The nanobody covered a mixed surface on a bacterial SnoaL-like domain-containing protein: a helix bearing aromatic side chains, a neighbouring loop with an exposed glutamate, and strands where hydrophobic and acidic residues lay side by side. Nothing was measured at the bench, so all structures and outcomes here are a model's predictions.

Target sequence: MSAADNKALVTAFYEQAFNDYQPEAAAAAHLGESYTQHNPEAHDGPQAFVGYVHWLRGQFPDLRLDIKRVIAEGDLVVTHSNLHLKPGDRGMAVADFWRVADGKIVEHWDVIQEVPEKSANDNTMF

Starting nanobody: EVQLVESGGGLVKPGGSLRLSCAASGFTFSYYKMAWFRQAPGKEREFVSAIGFMDATLYADSVKGRFTISRDNAKNSLYLQMNSLRAEDTAVYYCAATQGLFVLRRIDYWGQGTLVTVSS

Modelled complex:
């Protein structure tokens, strides 16, 4: 698949899981069986992804993902997002790295930072 | 009112074992990442171990293979099994809790600590 196809796949997956609150459907459609997870606080596999989304929603029922930009090169897609845990919060800055193989997302890494209240500059983190 | 109450500290010889407990109340235990930190005299508080969603665990390099974190959501309890104890494990051990996606550098609640002394 082209880089453009991979970007569309990852964007659709992430939006469906987090913003449409359909993690089961998103995982069934787009995750490979071997979904390898590199976040040290999560387990491998599509079922662990689904459980993690539900775990977050149990704590933050109105969470909303705001994907700011998506880039792709080869089989790798990167999403830069603001994950709002509550309406009106500053959010969490998230960089996610997704590997795509045979039209499925098969590997994931992330870096997550709380958006701080103060900044040394007049720009957002987005 | 949130409470985290540690117990199980004490005096033990090098090579010995100890099991710490933390009883939690005042929040939905299963939604929280639970952790142990420790502070030796004259040193900064340092991370020891954490347990989170689906019992995913993390250990400081200095304790890997010797310490085991676990939790019992039905009892709102966090545990630390400490084996092969060394003098450098001497510290006050703190139970800690944080919610959601926050990393361990942002702790919502701290216990008062339990003293572990490893000495001949």
């Amino acid at each position: 698949m082209s880089a453009a196809d991979n970007k569309a796949l990852v964007t659709a997956f992430y939006e469906q899981a987090f913003n449409d609150y359909q993690p089961e459907a998103a995982a069934a459609a787009h995750l490979g069986e071997s979904y390898t997870q590199h976040n040290p606080e999560a387990h491998d596999g599509p079922q662990a992804f689904v459980g993690y989304v539900h775990w977050l929603r149990g704590q933050f029922p109105d969470l909303r993902l705001d994907i700011k930009r998506v880039i792709a090169e080869g089989d790798l897609v990167v999403t830069h997002s603001n994950l709002h845990l509550k309406p009106g919060d500053r959010g969490m800055a998230v960089a996610d790295f997704w590997r795509v193989a045979d039209g499925k997302i098969v590997e994931h890494w992330d870096v997550i930072q709380e958006v701080p209240e103060k900044s040394a500059n007049d720009n957002t983190m987005f | 009112e949130v409470q985290l109450v540690e117990s199980g500290g004490g005096l033990v010889k090098p090579g010995g074992s100890l099991r710490l407990s933390c009883a939690a109340s005042g929040f939905t235990f299963s939604y929280y990442k639970m952790a142990w930190f420790r502070q030796a005299p004259g040193k900064e508080r340092e991370f020891v171990s954490a347990i989170g969603f689906m019992d995913a665990t993390l250990y400081a390099d200095s304790v890997k293979g010797r310490f085991t974190i676990s939790r019992d959501n039905a009892k709102n309890s966090l545990y630390l099994q400490m084996n092969s104890l060394r003098a450098e494990d001497t510290a006050v051990y703190y139970c800690a809790a944080t919610q959601g996606l926050f990393v361990l550098r942002r702790i919502d609640y701290w216990g008062q600590g339990t003293l572990v002394t490893v000495s001949s």

Numbering runs sequentially along each chain and follows no antibody scheme. Each mutant was built on and compared with the working design, meaning the best sequence up to that point.

## Mutant 1: position 31

Tyrosine 31 to asparagine changed a CDR1 residue that rested against the target's Gly58 and Gln59. The mutant was inferior by the score, and the model could not place it reliably on the target. The starting interface may have needed the broad ring to steady this edge.

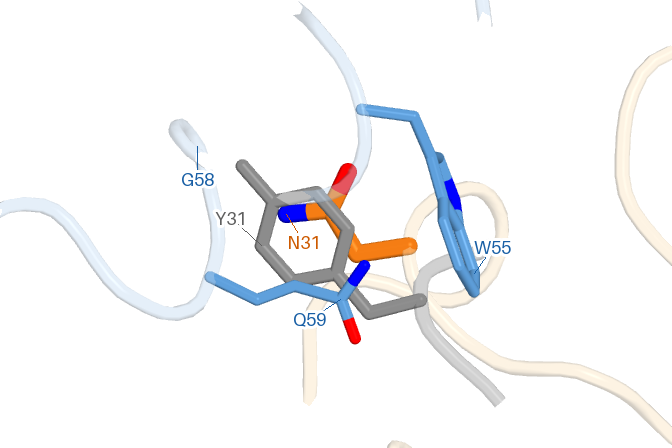
Tyrosine 31 to asparagine beside target Trp55, Gly58 and Gln59, with the old side chain gray, the new one orange and target residues blue. These views use one predicted model apiece and draw its polar contacts as dashes; the text counts only contacts that most of the models share.

## Mutant 2: positions 33 and 101

Lysine 33 to arginine came with leucine 101 to asparagine. Lys33 in CDR1 formed a salt bridge with target Glu41, while Leu101 in CDR3 sat among target Tyr52, Leu56, Leu83 and Met92. By the score, the pair was inferior, and no dependable binding mode emerged. Arginine kept the charge, so a polar amide in hydrophobic surroundings was the likelier problem, though neither change was tried alone.

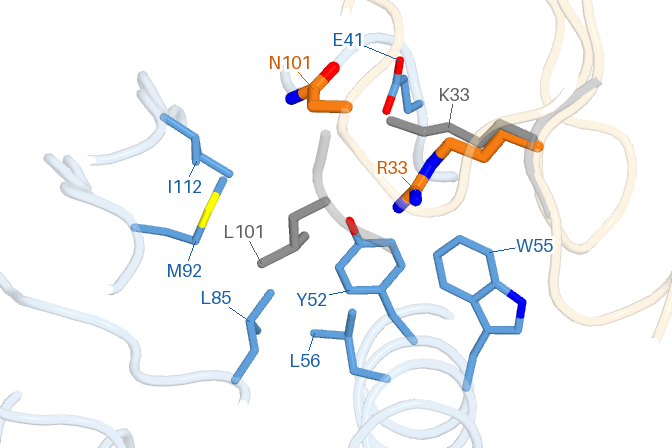
Leucine 101 to asparagine and lysine 33 to arginine, overlaid on the earlier pose near target Glu41, Tyr52, Leu56 and Met92.

## Mutant 3: position 99

Glutamine 99 to tyrosine replaced a CDR3 side chain lying against target Phe60. It proved inferior by the score and left the complex uncertain. Two aromatic rings can pair well, but there may have been too little room for a rigid tyrosine.

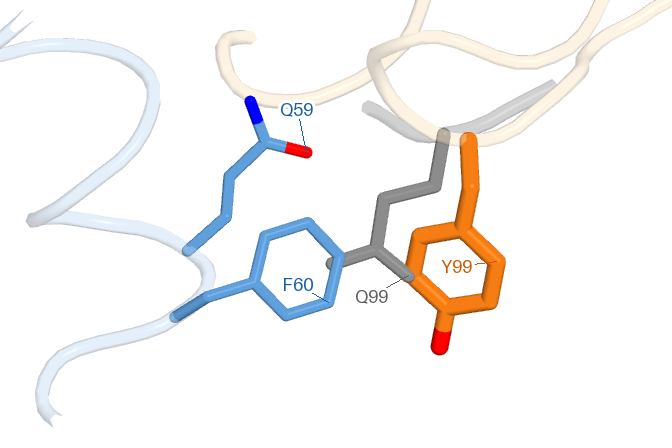
Glutamine 99 to tyrosine beside target Gln59 and Phe60.

## Mutant 4: positions 53 and 106

Phenylalanine 53 to methionine was paired with arginine 106 to tyrosine. Phe53 in CDR2 lay over Gly51, Tyr52 and Trp55 of the target helix, and Arg106 in CDR3 made a salt bridge with target Glu114. The score marked this mutant as inferior, and its placement was unreliable. Losing the flat ring, the charge pair or both could have been responsible.

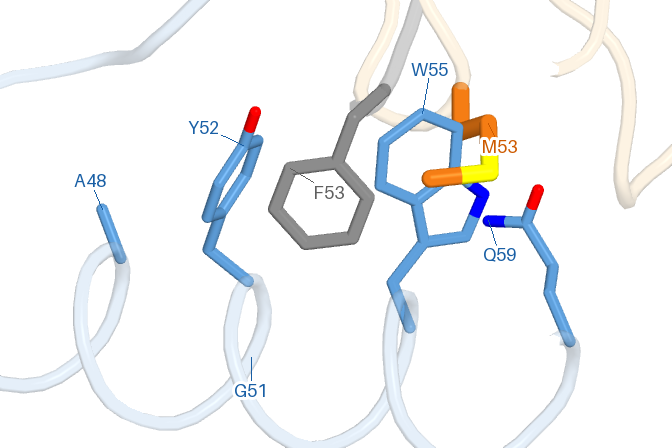
Phenylalanine 53 to methionine, overlaid on the earlier pose near target Gly51, Tyr52 and Trp55.

## Mutant 5: positions 100 and 105

Glycine 100 to aspartate and arginine 105 to asparagine both fell in CDR3. Gly100 made a backbone hydrogen bond to target Gln59, whereas Arg105 only grazed target Ile112. The result was inferior by the score, with no trustworthy geometry to inspect. Both changes made the loop more negative, which may have suited this acidic site poorly.

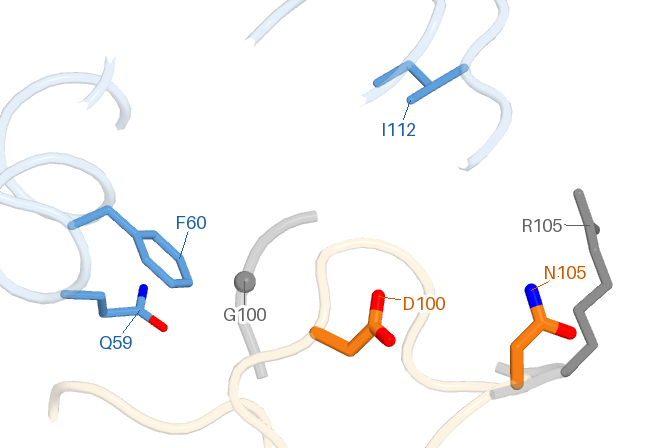
Glycine 100 to aspartate and arginine 105 to asparagine, with target Gln59, Phe60 and Ile112.

## Mutant 6: positions 101 and 105

Leucine 101 to alanine shortened the residue touching target Tyr52, Leu56, Leu83 and Met92, and arginine 105 to serine replaced the one brushing target Ile112. This combination came out inferior by the score and had no well-defined position on the target. Together with mutant 2, it suggested that position 101 needed hydrophobic bulk, although each mutant carried a second change.

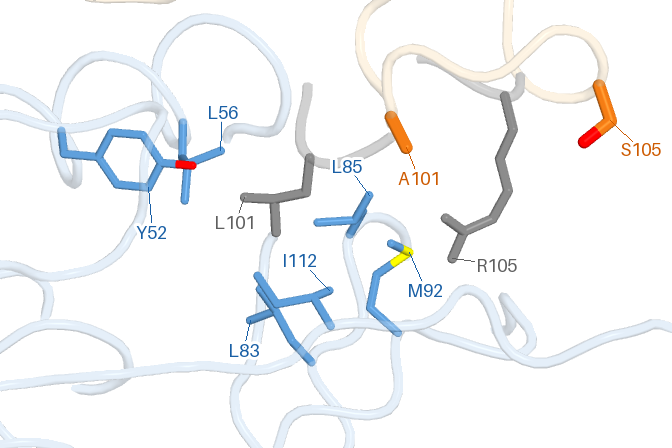
Leucine 101 to alanine and arginine 105 to serine, overlaid on the earlier pose near target Tyr52, Leu56, Leu83, Met92 and Ile112.

## Mutant 7: positions 56 and 100

Alanine 56 to valine accompanied glycine 100 to alanine. Ala56 in CDR2 touched Glu41 and His43 in the target loop, and Gly100 had its backbone bond to target Gln59. The mutant was superior by the score, and both changes entered the working design.

Val56 kept those loop contacts and added target Ala42, while Ala100 kept the bond and reached target Trp55. Small additions of nonpolar surface probably improved the fit, and alanine may also have stiffened CDR3. Their contributions could not be separated.

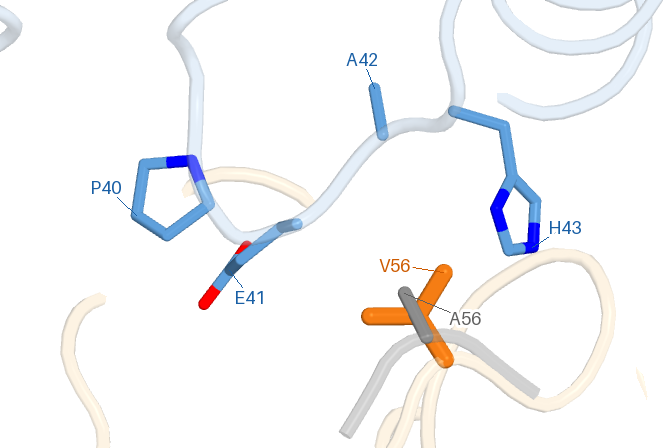
Alanine 56 to valine against target Pro40, Glu41, Ala42 and His43.

## Mutant 8: positions 56 and 99

Valine 56 to isoleucine was combined with glutamine 99 to valine. Val56 touched target Glu41, Ala42 and His43, and Gln99 now lay against target Gln59 and Phe60. Against the working design, this was inferior by the score.

Both new side chains kept the same partners. Elsewhere, binder Tyr31, Phe53 and Leu101 gained contacts, but binder Met54 lost its backbone hydrogen bond to target His43. This mixed picture did not clearly explain the result.

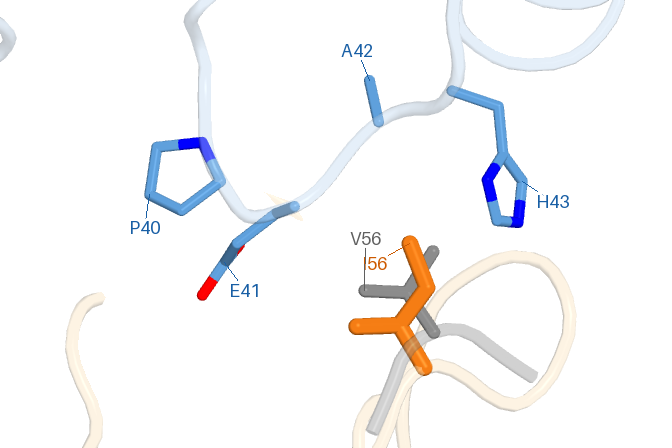
Valine 56 to isoleucine beside target Pro40, Glu41, Ala42 and His43.

## Mutant 9: position 53

Phenylalanine 53 to isoleucine changed only the residue covering target Gly51, Tyr52 and Trp55. Isoleucine was inferior by the score, and the model found no convincing complex. Glycine leaves a shallow hollow on a helix, which a flat ring probably covered better than a branched side chain could.

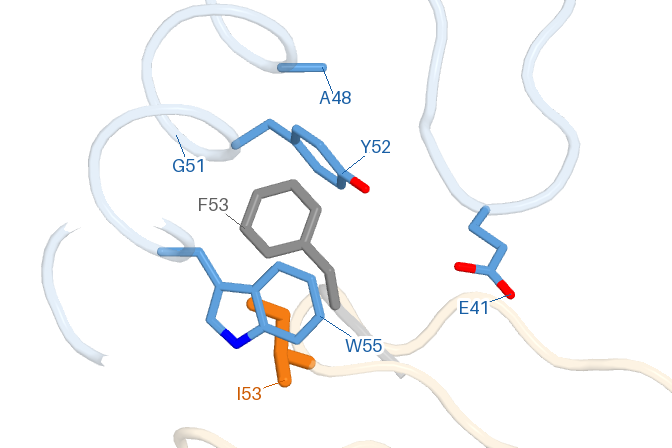
Phenylalanine 53 to isoleucine, overlaid on the earlier pose near target Gly51, Tyr52 and Trp55.

## Mutant 10: position 102

Phenylalanine 102 to arginine replaced a CDR3 ring that contacted target Leu85, Met92 and Glu114. By the score it was superior, so Arg102 was carried forward.

The arginine formed a salt bridge with target Asp110 and lay along target Ile112. Binder Leu101 picked up target Met92, while binder Ala100 let go of target Trp55. The likely advantage was that arginine could cross a hydrophobic surface with its long stem and still deliver a charge to a carboxylate.

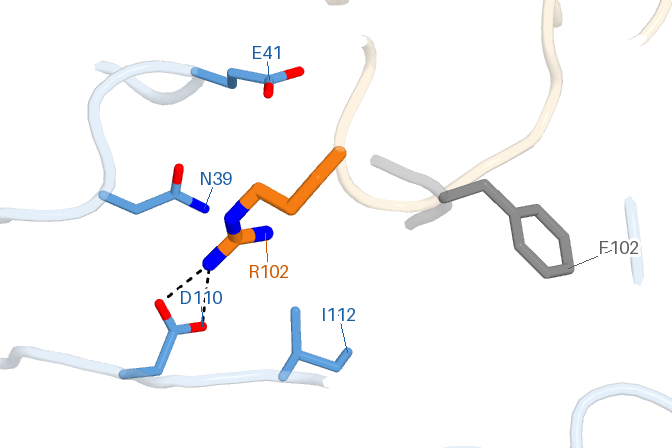
Phenylalanine 102 to arginine, with the old binder overlaid on the new pose near target Asn39, Glu41, Asp110 and Ile112.

## Mutant 11: positions 31 and 54

Tyrosine 31 to asparagine returned, now with methionine 54 to glutamate. Tyr31 touched target Gly58 and Gln59 and made a backbone hydrogen bond to the latter. Met54 in CDR2 touched target His43 and Ala48, with a backbone bond to His43. The pair was superior by the score and joined the working design.

Asn31 retained contact with Gln59, and Glu54 kept only the backbone bond, so the contacts did not explain the gain. Because Asn31 alone had been inferior in mutant 1, its effect may have depended on the intervening changes, or Glu54 may have outweighed its cost.

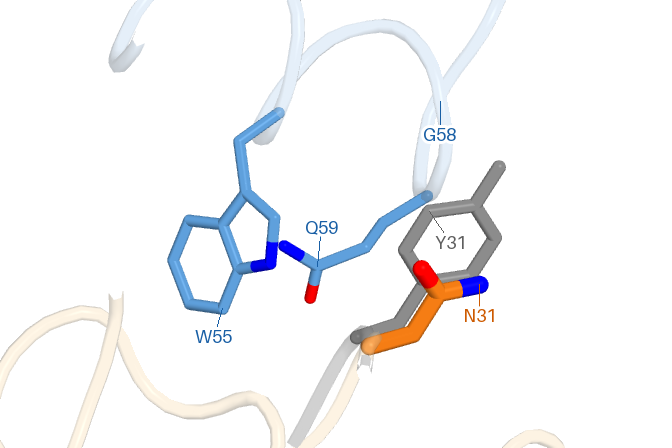
Tyrosine 31 to asparagine near target Trp55, Gly58 and Gln59.

## Mutant 12: position 53

Phenylalanine 53 to tyrosine added a hydroxyl to the ring over target Gly51, Tyr52 and Trp55. The mutant was inferior by the score, although tyrosine touched the same residues. One possible reason was the cost of partly burying a hydroxyl without a hydrogen-bonding partner.

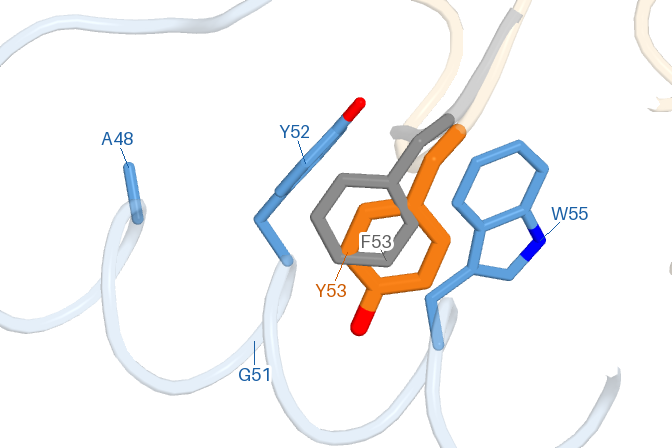
Phenylalanine 53 to tyrosine against target Ala48, Gly51, Tyr52 and Trp55.

## Mutant 13: positions 58 and 105

Leucine 58 to glutamine came with arginine 105 to tyrosine. Leu58 in CDR2 rested on target Pro40 and Glu41, and Arg105 now skimmed target Gln113. This mutant was far inferior by the score.

Neither new residue held a consistent contact, and the nanobody shifted. Binder Gln99 lost target Phe60, while binder Arg102 came against target Glu41. Leu58 may have been bracing the binder on the loop, but the bulky tyrosine could also have driven the shift.

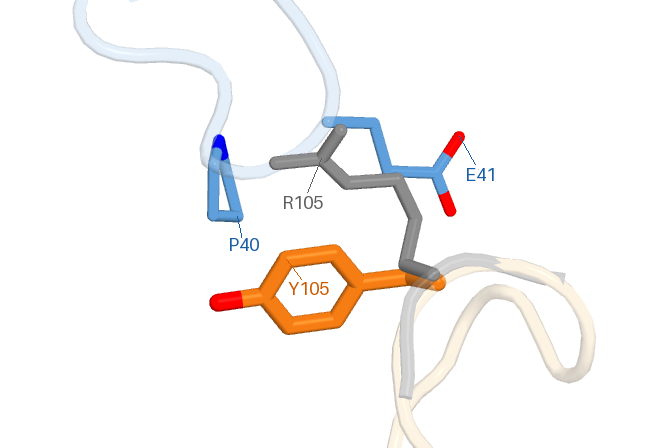
Arginine 105 to tyrosine, with the old binder overlaid on the new pose and target Pro40 and Glu41 drawn.

## Mutant 14: position 99

Glutamine 99 to alanine shortened a side chain that by now hydrogen-bonded to target Gln59 and leaned on target Phe60. The score rated alanine inferior.

Ala99 scarcely reached either partner. Binder Asn31 and Arg102 gained hydrogen bonds, but binder Leu58 came off the target loop, and binder Leu101 traded target Met92 for Leu56. With tyrosine and valine also appearing in inferior mutants, glutamine seemed to offer a useful combination of reach, flexibility and polarity.

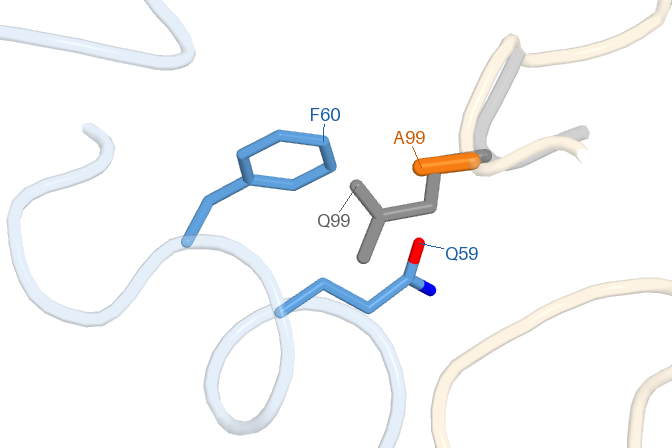
Glutamine 99 to alanine beside target Gln59 and Phe60.

## Mutant 15: positions 53 and 103

Phenylalanine 53 to valine was joined by valine 103 to tryptophan. Phe53 covered target Gly51, Tyr52 and Trp55, and Val103 in CDR3 made a backbone hydrogen bond to target Glu41. By the score the mutant was far inferior, and its orientation remained unresolved. A cost for losing the ring would fit mutant 9, and tryptophan may have added crowding near the target loop.

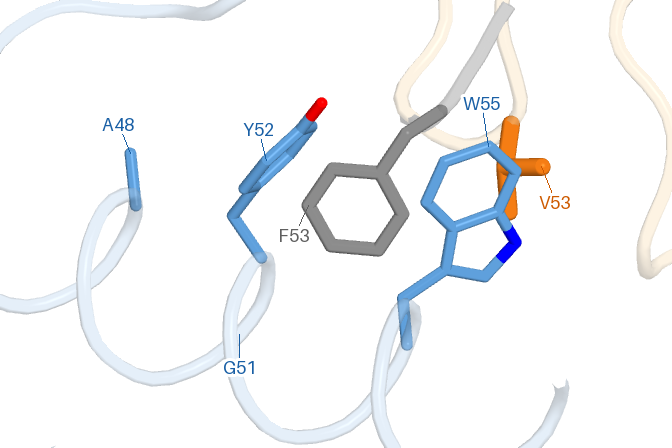
Phenylalanine 53 to valine, overlaid on the earlier pose near target Ala48, Gly51, Tyr52 and Trp55.

## Mutant 16: position 105

Arginine 105 to glutamine changed a residue in only glancing contact with target Gln113. Glutamine was superior by the score and was kept.

It formed a hydrogen bond to the backbone of target Ile112, suggesting that its length placed the amide well against that strand. Asparagine, serine and tyrosine had appeared here only alongside other changes, so their individual effects remained unknown.

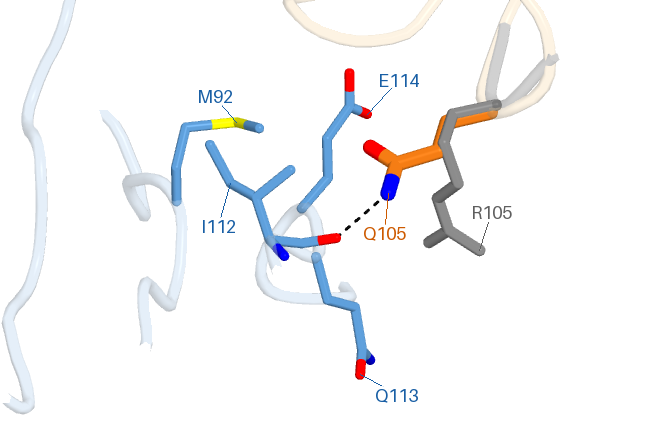
Arginine 105 to glutamine near target Met92, Ile112, Gln113 and Glu114.

## The final design and what the target wanted

Mutant 16 was the best overall and far superior to the start by the score, with a confidently predicted interface. It carried tyrosine 31 to asparagine, methionine 54 to glutamate, alanine 56 to valine, glycine 100 to alanine, phenylalanine 102 to arginine and arginine 105 to glutamine.

Final sequence: EVQLVESGGGLVKPGGSLRLSCAASGFTFSNYKMAWFRQAPGKEREFVSAIGFEDVTLYADSVKGRFTISRDNAKNSLYLQMNSLRAEDTAVYYCAATQALRVLQRIDYWGQGTLVTVSS

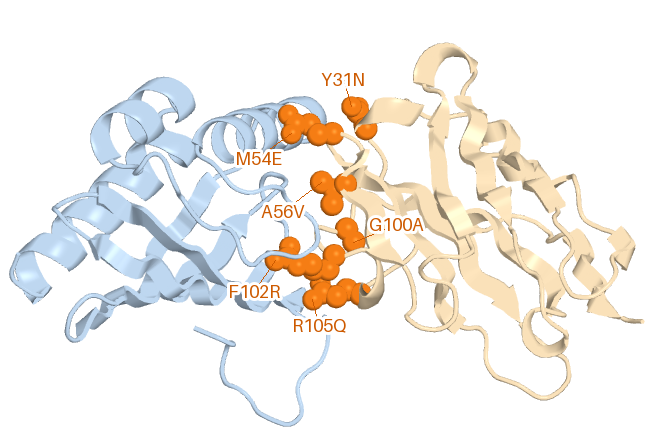
The whole final complex, with the target pale blue, the binder pale orange and side chains that differ from the start as orange spheres.

Around the target helix, the predictions favored phenylalanine at binder position 53 and glutamine at 99. Along the target loop, they favored modest hydrophobic side chains at binder positions 56 and 58, with Lys33 and the backbone of Val103 engaging target Glu41. Over the strands, they favored leucine at binder position 101, arginine at 102 for target Asp110, and glutamine at 105 for the backbone of target Ile112, while binder Arg106 kept its salt bridge to target Glu114.

Single changes supported the choices at 53, 99, 102 and 105, whereas the others rested on paired changes and modelled contacts. The predictions argued against replacing Phe53, even with tyrosine, and against shrinking or enlarging Gln99. More tentatively, they disfavored a small or polar residue at 101, a polar one at 58, an acid at 100 and a bulky ring at 103.